Biochemist: The target is a MerR family transcriptional regulator from Nannocystis, possibly just one domain: MSFPLTTEELAKMANLTVPTIREWRRLGLFVGIKTTKKGGSGGVRILWAASAADRVAEIVKLKGEGWGTDALREKFAAEARAWQNG

The starting binder is an antibody Fv, numbered sequentially along each chain: VH: EVQLVQSGAEVKKPGSSVKVSCKASGGTFRNYNISWVRQAPGQGLEWMGVIYPVVDITNYAQKFQGRVTITADESTSTAYMELSSLRSEDTAVYYCARGKNFLLSFDSWGQGTLVTVSS VL: NFMLTQPHSVSESPGKTVTISCTRSSGSIGSSWVQWYQQRPGSAPTTVIYEDKKRPSGVPDRFSGSIDSSSNSASLTISGLKTEDEADYYCQSGPGQSFNVVFGGGTKLTVL

Computed backbone of the complex, before any changes:
């Protein structure tokens, strides 16, 4: 499956909260990570590519090293642009 | 203090399957991942796959895809690895290893289970 | 996916210092935490370094880990070398995708 993770599963795997994952998404820290939407009787859900778990781990590591949100966003944005050009 | 206790050594014939257990003593798997790592005689460590029991998500190394199945039973704090279609090159010591929150570090290792595949 | 390359063997005298390298083939070494495991003959591995440079309880401070971004490598340094340090040492890191775990090929440390 190309999008195996719900936001709840991603948060549980990382020992984080769903609001934290959602906030990081709003801040642009998941740029370049593919997602899809799945509708149903419970409303629209976000499904994440497996690489989302690797991104969460990198965010946690770099924040622990003192990286600010703006620096992280720029790093991931630059990497996403490089993928498009390569 | 957590101890990972594995099932005993096994001798198997080519073409059969083996299922190795790994029980957490004095702890739980809930907020941990469980990986299986094997080591052939005189060789290095080879990662086989992982399970996140809290969400029942698995991932397998490509080399073992289609032959390995990793499961966990949270009620007994026991993980299992089953390897099918055994060959002589599957002779190895099989370890379980536990990591907190992320795949990237193991804080506990089982004692190892020798599986011998002989004709 | 990437590979982690370690020297096949290293040796050094008791009381001296040894450094075991672990070089990542693609992507940044700093993207994932690096762990180091010690394995004595006939025994299960044990963790001596996690999260690049942290020591588990009971691991002496003469074991240290470091990251060198310019050479894209991690290193395990063992100072005040003792005969009981003779073992195989493995570095380990995760890839940037797909939950994979990558081990280095291992380094046999001989204490002469």
């Amino acid at each position: 499956m190309s999008f195996p993770l719900t936001t709840e599963e991603l948060a549980k795997m990382a020992n984080l909260t769903v609001p934290t994952i959602r906030e990081w998404r709003r801040l642009g820290l998941f740029v370049g990570i593919k997602t899809t939407k799945k509708g149903g009787s419970g409303g629209v859900r976000i499904l994440w590519a497996a690489s989302a778990a690797d991104r969460v781990a990198e965010i946690v590591k770099l924040k622990g090293e003192g990286w600010g949100t703006d620096a992280l966003r720029e790093k991931f944005a630059a990497e996403a642009r490089a993928w498009q050009n390569g | 203090e957590v101890q990972l206790v594995q099932s005993g050594a096994e001798v198997k014939k080519p073409g059969s399957s083996v299922k190795v257990s790994c029980k957490a003593s004095g702890g739980t798997f809930r907020n941990y991942n469980i990986s299986w790592v094997r080591q052939a005689p005189g060789q290095g460590l080879e990662w086989m796959g992982v399970i996140y029991p809290v969400v029942d998500i698995t991932n397998y190394a490509q080399k073992f895809q289609g032959r390995v199945t990793i499961t966990a039973d949270e009620s007994t704090s026991t993980a299992y690895m089953e390897l099918s279609s055994l060959r002589s090159e599957d002779t190895a010591v099989y370890y379980c290893a536990r990591g907190k929150n992320f795949l990237l570090s193991f804080d506990s290792w089982g004692q190892g289970t020798l599986v011998t595949v002989s004709s | 996916n990437f590979m982690l390359t370690q020297p096949h063997s290293v040796s050094e005298s008791p009381g001296k210092t040894v450094t075991i390298s672990c070089t990542r083939s693609s992507g940044s070494i700093g993207s994932s935490w690096v762990q180091w495991y010690q394995q004595r003959p006939g025994s299960a591995p044990t963790t001596v370094i996690y999260e690049d440079k942290k020591r588990p309880s009971g691991v002496p401070d003469r074991f240290s880990g470091s990251i060198d971004s310019s050479s894209n490598s991690a290193s395990l340094t063992i100072s005040g070398l003792k005969t009981e340090d003779e073992a195989d040492y493995y570095c380990q890191s995760g890839p940037g995708q797909s939950f994979n775990v990558v081990f280095g090929g291992g380094t046999k440390l001989t204490v002469l």

Where do they meet?

Structural biologist: On a mostly helical surface. The heavy chain covers the area around target Met13, while the light chain reaches target Asp54 and Lys61. All structures and binding effects here are computed predictions, not experimental measurements.

Biochemist: Judge the first round, tyrosine in place of light Trp33. Does binding drop?

Structural biologist: Yes, predicted binding drops sharply. This framework tryptophan rests against target Lys61. Tyrosine's smaller ring and polar hydroxyl may suit that spot poorly, but the variant has no reliable pose to inspect.

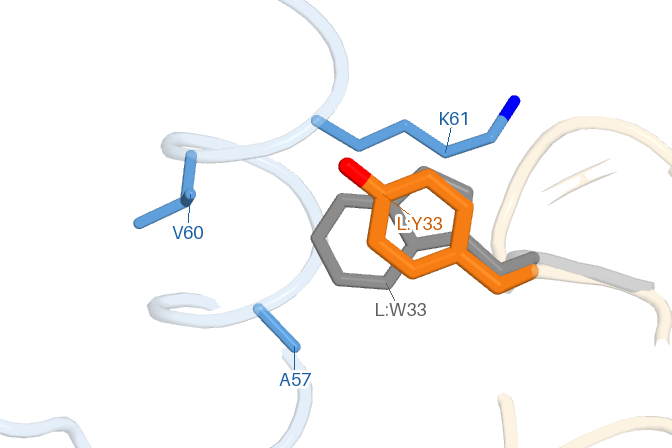
Tyrosine (orange) in place of light Trp33 (gray), overlaid on the earlier pose, with target Ala57, Val60 and Lys61 in blue. Here and below, any dashes link polar atoms that lie close in one sampled model; the text goes by what most predictions agree on, which may be fewer bonds.

Biochemist: Tell me whether isoleucine in place of heavy Tyr52, with leucine in place of light Phe99, affects binding.

Structural biologist: It seems to: modelled binding weakens greatly. Both rings touched target Met13, and light Phe99 also met target Ala50 and Ala53. No convincing complex emerges. The methionine may favor aromatic neighbors, though I can't separate the mutations.

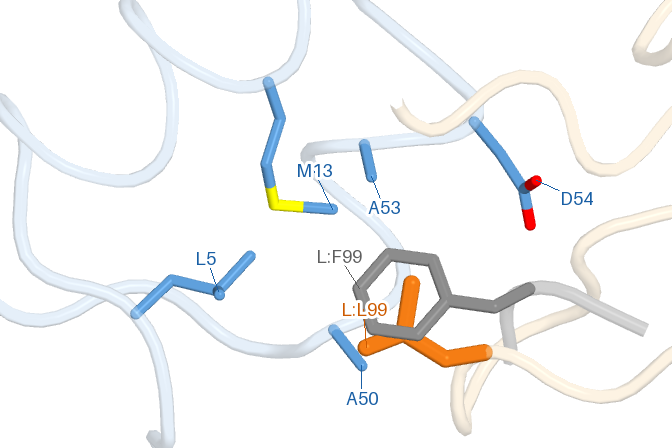
Leucine in place of light Phe99, near target Met13, Ala50 and Ala53.

Biochemist: How would you describe the impact of tyrosine in place of heavy Val55 and threonine in place of light Ser31?

Structural biologist: Strongly negative, by prediction. The CDR-H2 valine fitted against target Glu9, Lys12 and Met13, while the serine grazed target Glu58 and Lys61. Tyrosine might crowd that helix, but the new arrangement is uncertain.

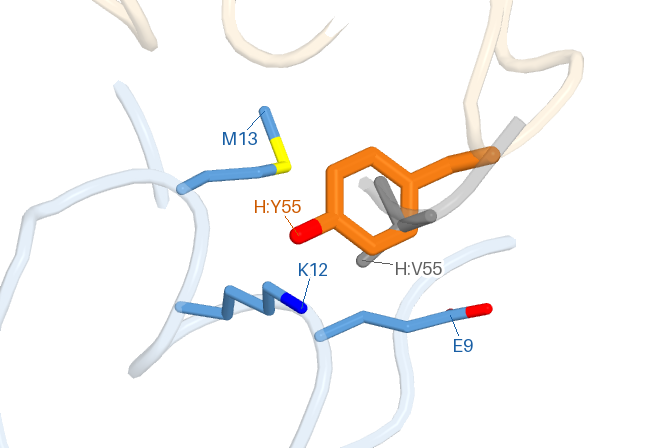
Tyrosine in place of heavy Val55, near target Glu9, Lys12 and Met13.

Biochemist: Suppose we had leucine in place of heavy Phe102 and glycine in place of light Gln97. A poorer binder?

Structural biologist: No, a better one in the model, and it becomes the incumbent, our running best. In CDR-H3, phenylalanine touched target Ala14, Ala57 and Val60. Leucine nestles against target Met13, Ala14, Ala53 and Val56, adding a backbone-to-backbone hydrogen bond with that methionine. Glycine keeps the backbone bond to target Asp54. Leucine may fit better between the helices, but either mutation could contribute.

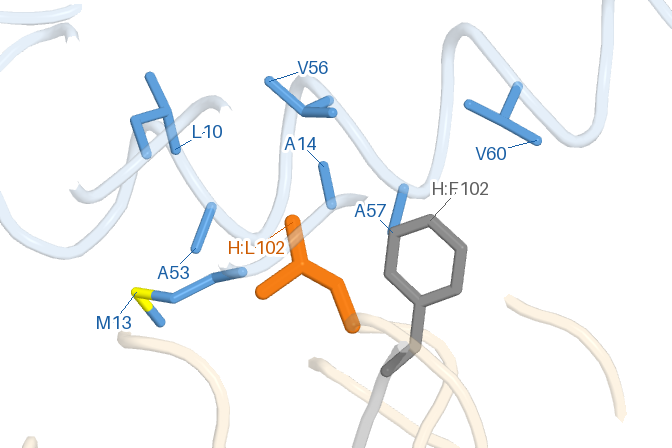
Leucine in place of heavy Phe102, among target Met13, Ala14, Ala53 and Val56.

Biochemist: With proline in place of both light Trp33 and light Ser98, how well does it bind?

Structural biologist: Less well than the incumbent, the model suggests. Light Pro98 trades a backbone bond to target Asp54 for packing against target Met13, Ala50 and Ala53. Light Pro33 loses target Lys61, as does light Gly30. The new packing apparently doesn't compensate.

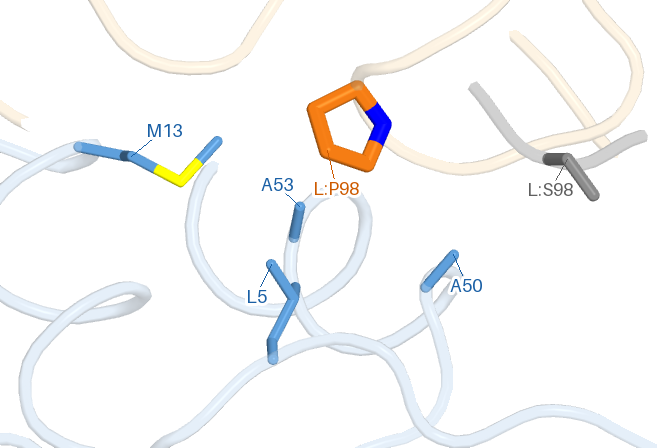
Proline in place of light Ser98, with the old binder overlaid on the new pose, near target Met13, Ala50 and Ala53.

Biochemist: Judge aspartate in place of heavy Leu103, plus threonine in place of light Ser32. Does binding drop?

Structural biologist: Yes, a steep drop is predicted. Leucine's faint contact with target Ala57 disappears, while threonine, like serine, brushes target Lys61. Heavy CDR-H2 loses contacts with target Glu9 and Lys12. A charge beside a nonpolar patch may be costly.

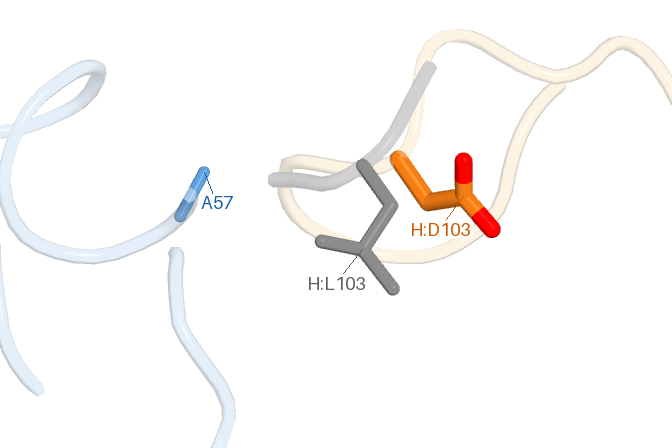
Aspartate in place of heavy Leu103, with target Ala57.

Biochemist: Tell me whether asparagine in place of light Asp52 and glycine in place of light Ser98 matter.

Structural biologist: They seem to: computed binding weakens. Neutral asparagine gives up the salt bridge to target Lys61, and light positions 98 and 99 lose their backbone bonds to target Asp54. Either loss could explain it.

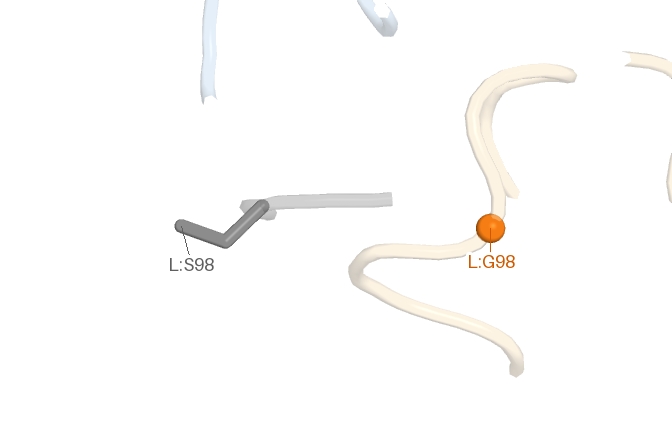
Glycine in place of light Ser98, with no target residue close enough to draw.

Biochemist: What is the impact of valine in place of heavy Leu102 and asparagine in place of light Trp33?

Structural biologist: Very negative in the prediction, with no dependable pose. Both side chains shrink, which could strip packing from target Met13 and Lys61 at once.

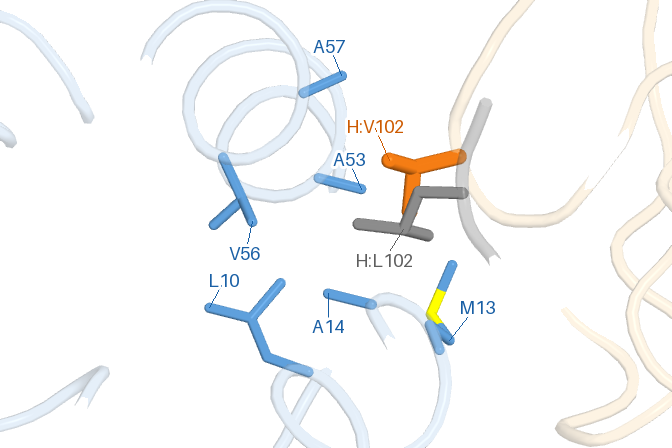
Valine in place of heavy Leu102, among target Met13, Ala14, Ala53 and Val56.

Biochemist: Suppose we had only tyrosine in place of heavy Leu102. A poorer binder?

Structural biologist: Yes, a poorer one is expected. Tyrosine keeps the backbone bond to target Met13 and touches target Ala14 and Val60, but loses packing against target Met13, Ala53 and Val56. It resembles the original phenylalanine, suggesting rings fit less snugly here.

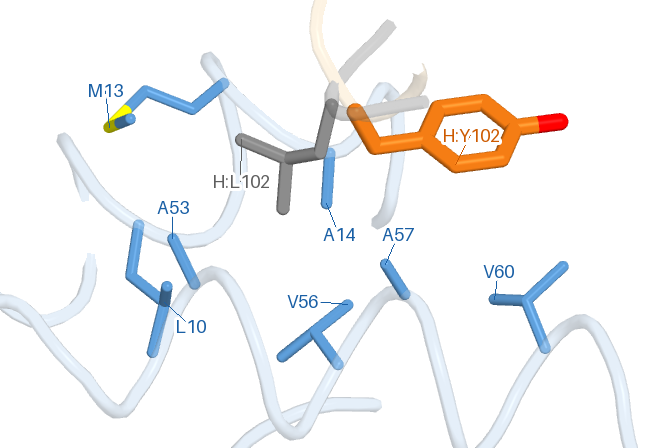
Tyrosine in place of heavy Leu102, near target Met13, Ala14 and Val60.

Biochemist: With alanine in place of light Ser31, how well does it bind?

Structural biologist: Far less well, by prediction. In the incumbent, this CDR-L1 serine hydrogen-bonds to target Glu58; alanine, lacking the hydroxyl, merely grazes it. Light Ser98 and Phe99 also lose their bonds to target Asp54, so the serine may help seat neighboring CDR-L3.

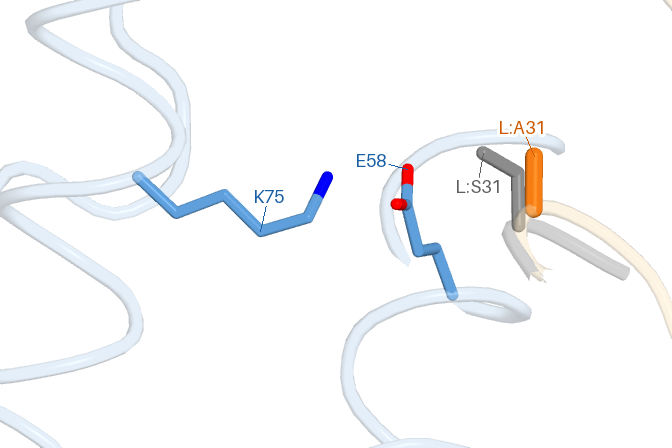
Alanine in place of light Ser31, with target Glu58 and Lys75.

Biochemist: Judge phenylalanine in place of light Trp33. Does binding drop?

Structural biologist: No, predicted binding climbs, making this the incumbent. The ring still lies against target Lys61, and heavy Asn59 gains contact with target Phe3. A compact, nonpolar ring may suit the lysine's hydrocarbon stem. Tyrosine's poor showing, though in an earlier background, hints that a hydroxyl is unwelcome.

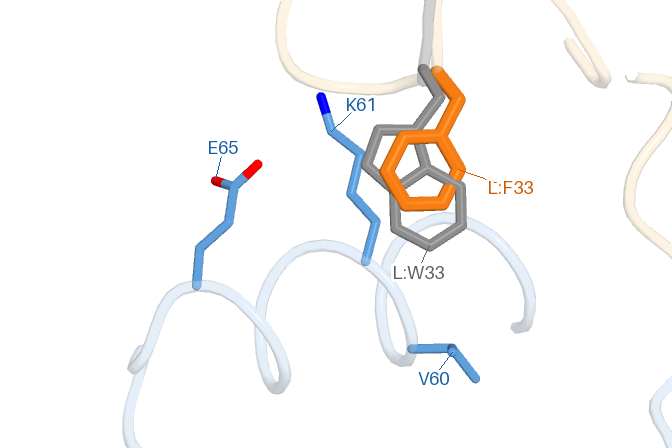
Phenylalanine in place of light Trp33, near target Val60, Lys61 and Glu65.

Biochemist: Tell me whether leucine in place of heavy Tyr52, with asparagine in place of light Ile29, affects binding.

Structural biologist: It seems to: modelled binding weakens severely, leaving no trustworthy pose. Again a ring against target Met13 is removed. The isoleucine had no consistent target contact but might support CDR-L1, so either could be responsible.

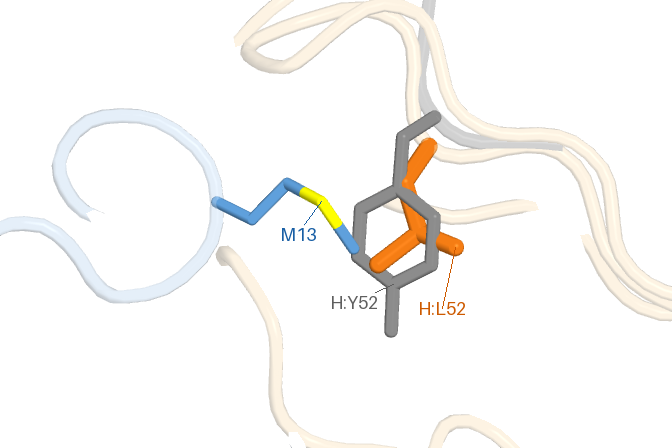
Leucine in place of heavy Tyr52, overlaid on the earlier pose beside target Met13.

Biochemist: How would you describe the impact of glycine in place of light Pro95?

Structural biologist: Negligible, the model suggests, so the incumbent stays. Proline sat against target Ala57; glycine only skims target Asp54. Heavy Val54 gains target Lys12 while heavy Asn59 loses target Phe3, perhaps an even trade.

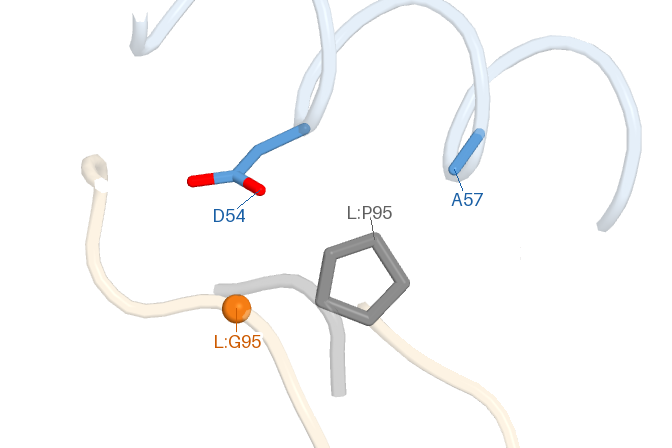
Glycine in place of light Pro95, with target Asp54 and Ala57.

Biochemist: Suppose we had alanine in place of heavy Leu102 and tryptophan in place of light Gly30. A poorer binder?

Structural biologist: Yes, much poorer by prediction, and it can't be placed reliably. Alanine probably underfills leucine's space beside target Met13, while tryptophan could distort the backbone that bonded to target Lys61.

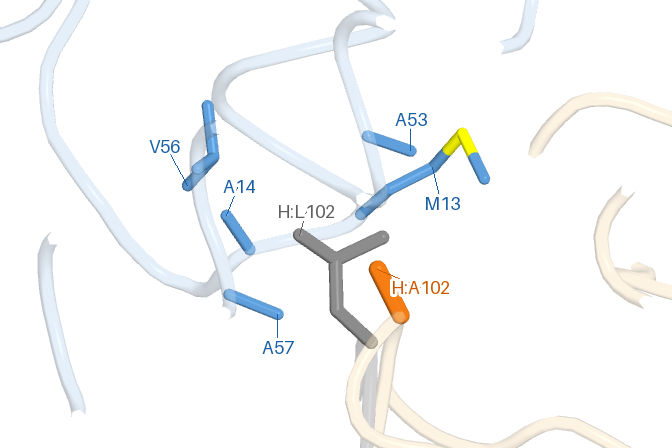
Alanine in place of heavy Leu102, among target Met13, Ala14, Ala53 and Val56.

Biochemist: With glycine in place of heavy Asn101, how well does it bind?

Structural biologist: Less well, in the model. Asparagine lightly touched target Met13, Ala14 and Asn15, and glycine loses only the alanine contact. That hardly explains the decline.

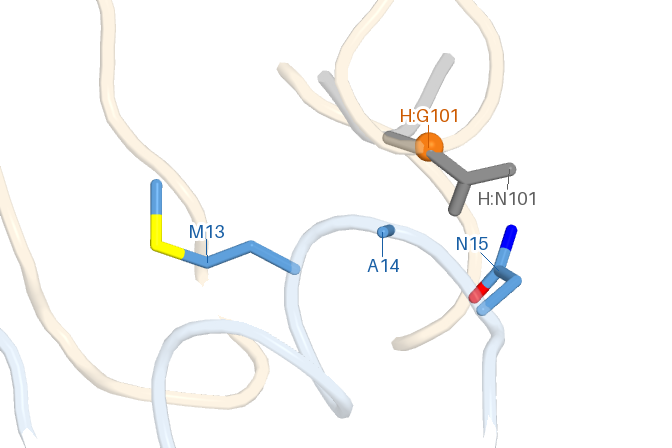
Glycine in place of heavy Asn101, near target Met13, Ala14 and Asn15.

Biochemist: Judge glycine in place of heavy Asn101 together with phenylalanine in place of heavy Leu104. Does binding drop?

Structural biologist: No, computed binding climbs, and both join the incumbent. Glycine alone hurt, so phenylalanine makes the difference in this pairing, yet like the leucine it has no stable target contact. Heavy Ile57 gains packing, and heavy Thr58 hydrogen bonds, with target Ser2, while heavy Leu102 loses its backbone bond to target Met13. I infer an indirect effect, perhaps through CDR-H3's shape.

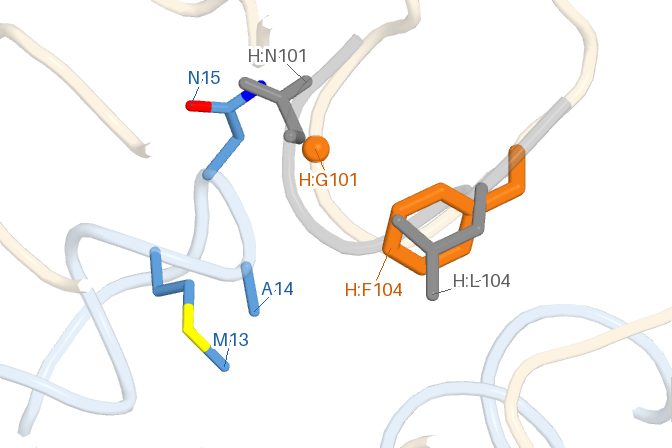
Glycine in place of heavy Asn101 and phenylalanine in place of heavy Leu104, with target Met13, Ala14 and Asn15.

Biochemist: Tell me whether glutamate in place of heavy Ile57 and tyrosine in place of light Pro95 matter.

Structural biologist: They seem to: predicted binding weakens. Isoleucine covered target Ser2, Leu5, Glu9 and Met13. Glutamate retains target Leu5 but probably repels target Glu9, and heavy Thr58 loses its bonds to target Ser2. Tyrosine extends proline's contact with target Ala57 to Asp54 and Glu58, apparently without compensating.

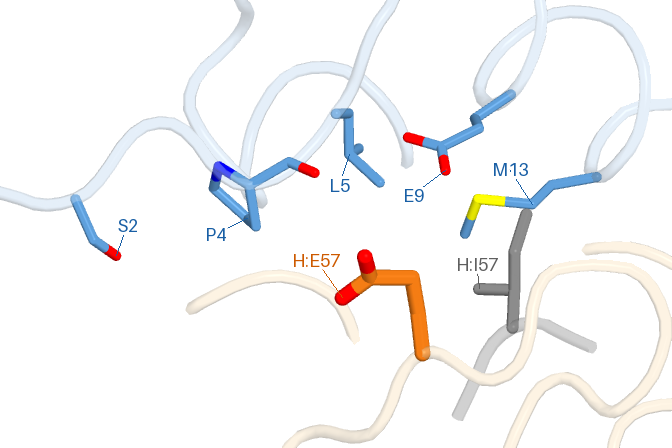
Glutamate in place of heavy Ile57, near target Ser2, Leu5, Glu9 and Met13.

Biochemist: What is the impact of glutamine in place of heavy Asp56 and asparagine in place of light Gly97?

Structural biologist: Negative, the model suggests. Asparagine loses glycine's backbone bond to target Asp54. Glutamine loses a glancing contact with target Ser2, whose packing with heavy Ile57 and backbone bonds with heavy Thr58 also go. Extra packing by heavy Val54 and Val55 seems insufficient.

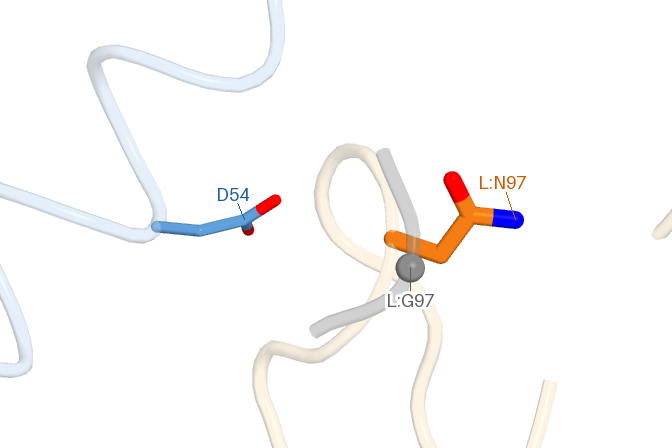
Asparagine in place of light Gly97, with target Asp54.

Biochemist: Which design comes out best?

Structural biologist: The incumbent, predicted to bind far better than the start, with a confidently modelled interface. It carries heavy Gly101, Leu102 and Phe104, plus light Phe33 and Gly97: VH: EVQLVQSGAEVKKPGSSVKVSCKASGGTFRNYNISWVRQAPGQGLEWMGVIYPVVDITNYAQKFQGRVTITADESTSTAYMELSSLRSEDTAVYYCARGKGLLFSFDSWGQGTLVTVSS VL: NFMLTQPHSVSESPGKTVTISCTRSSGSIGSSFVQWYQQRPGSAPTTVIYEDKKRPSGVPDRFSGSIDSSSNSASLTISGLKTEDEADYYCQSGPGGSFNVVFGGGTKLTVL

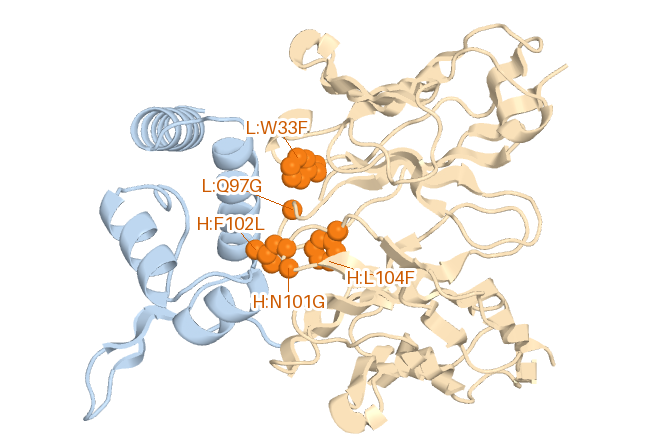
The final complex, with the target pale blue, the binder pale orange and side chains that differ from the start as orange spheres.

Biochemist: So what does this target want?

Structural biologist: The predictions favor nonpolar packing around target Met13: rings at heavy 52 and light 99, isoleucine at heavy 57, and leucine at heavy 102. Nearby, heavy Gly101 is favored when paired with Phe104. Target Lys61 suits light Phe33's plain ring and light Asp52's negative charge. Hydrogen bonds complete the interface, from light Ser31 to target Glu58 in an earlier incumbent, from the backbone of light 96 through 99 to target Asp54, and from heavy Thr58 to target Ser2.

The predictions disfavor tyrosine at light 33 or heavy 102, and losing light Ser31's hydroxyl. Paired mutations argue more tentatively against acids at heavy 57 or 103, shrinking heavy 102, and bulk at heavy 55 or light 30.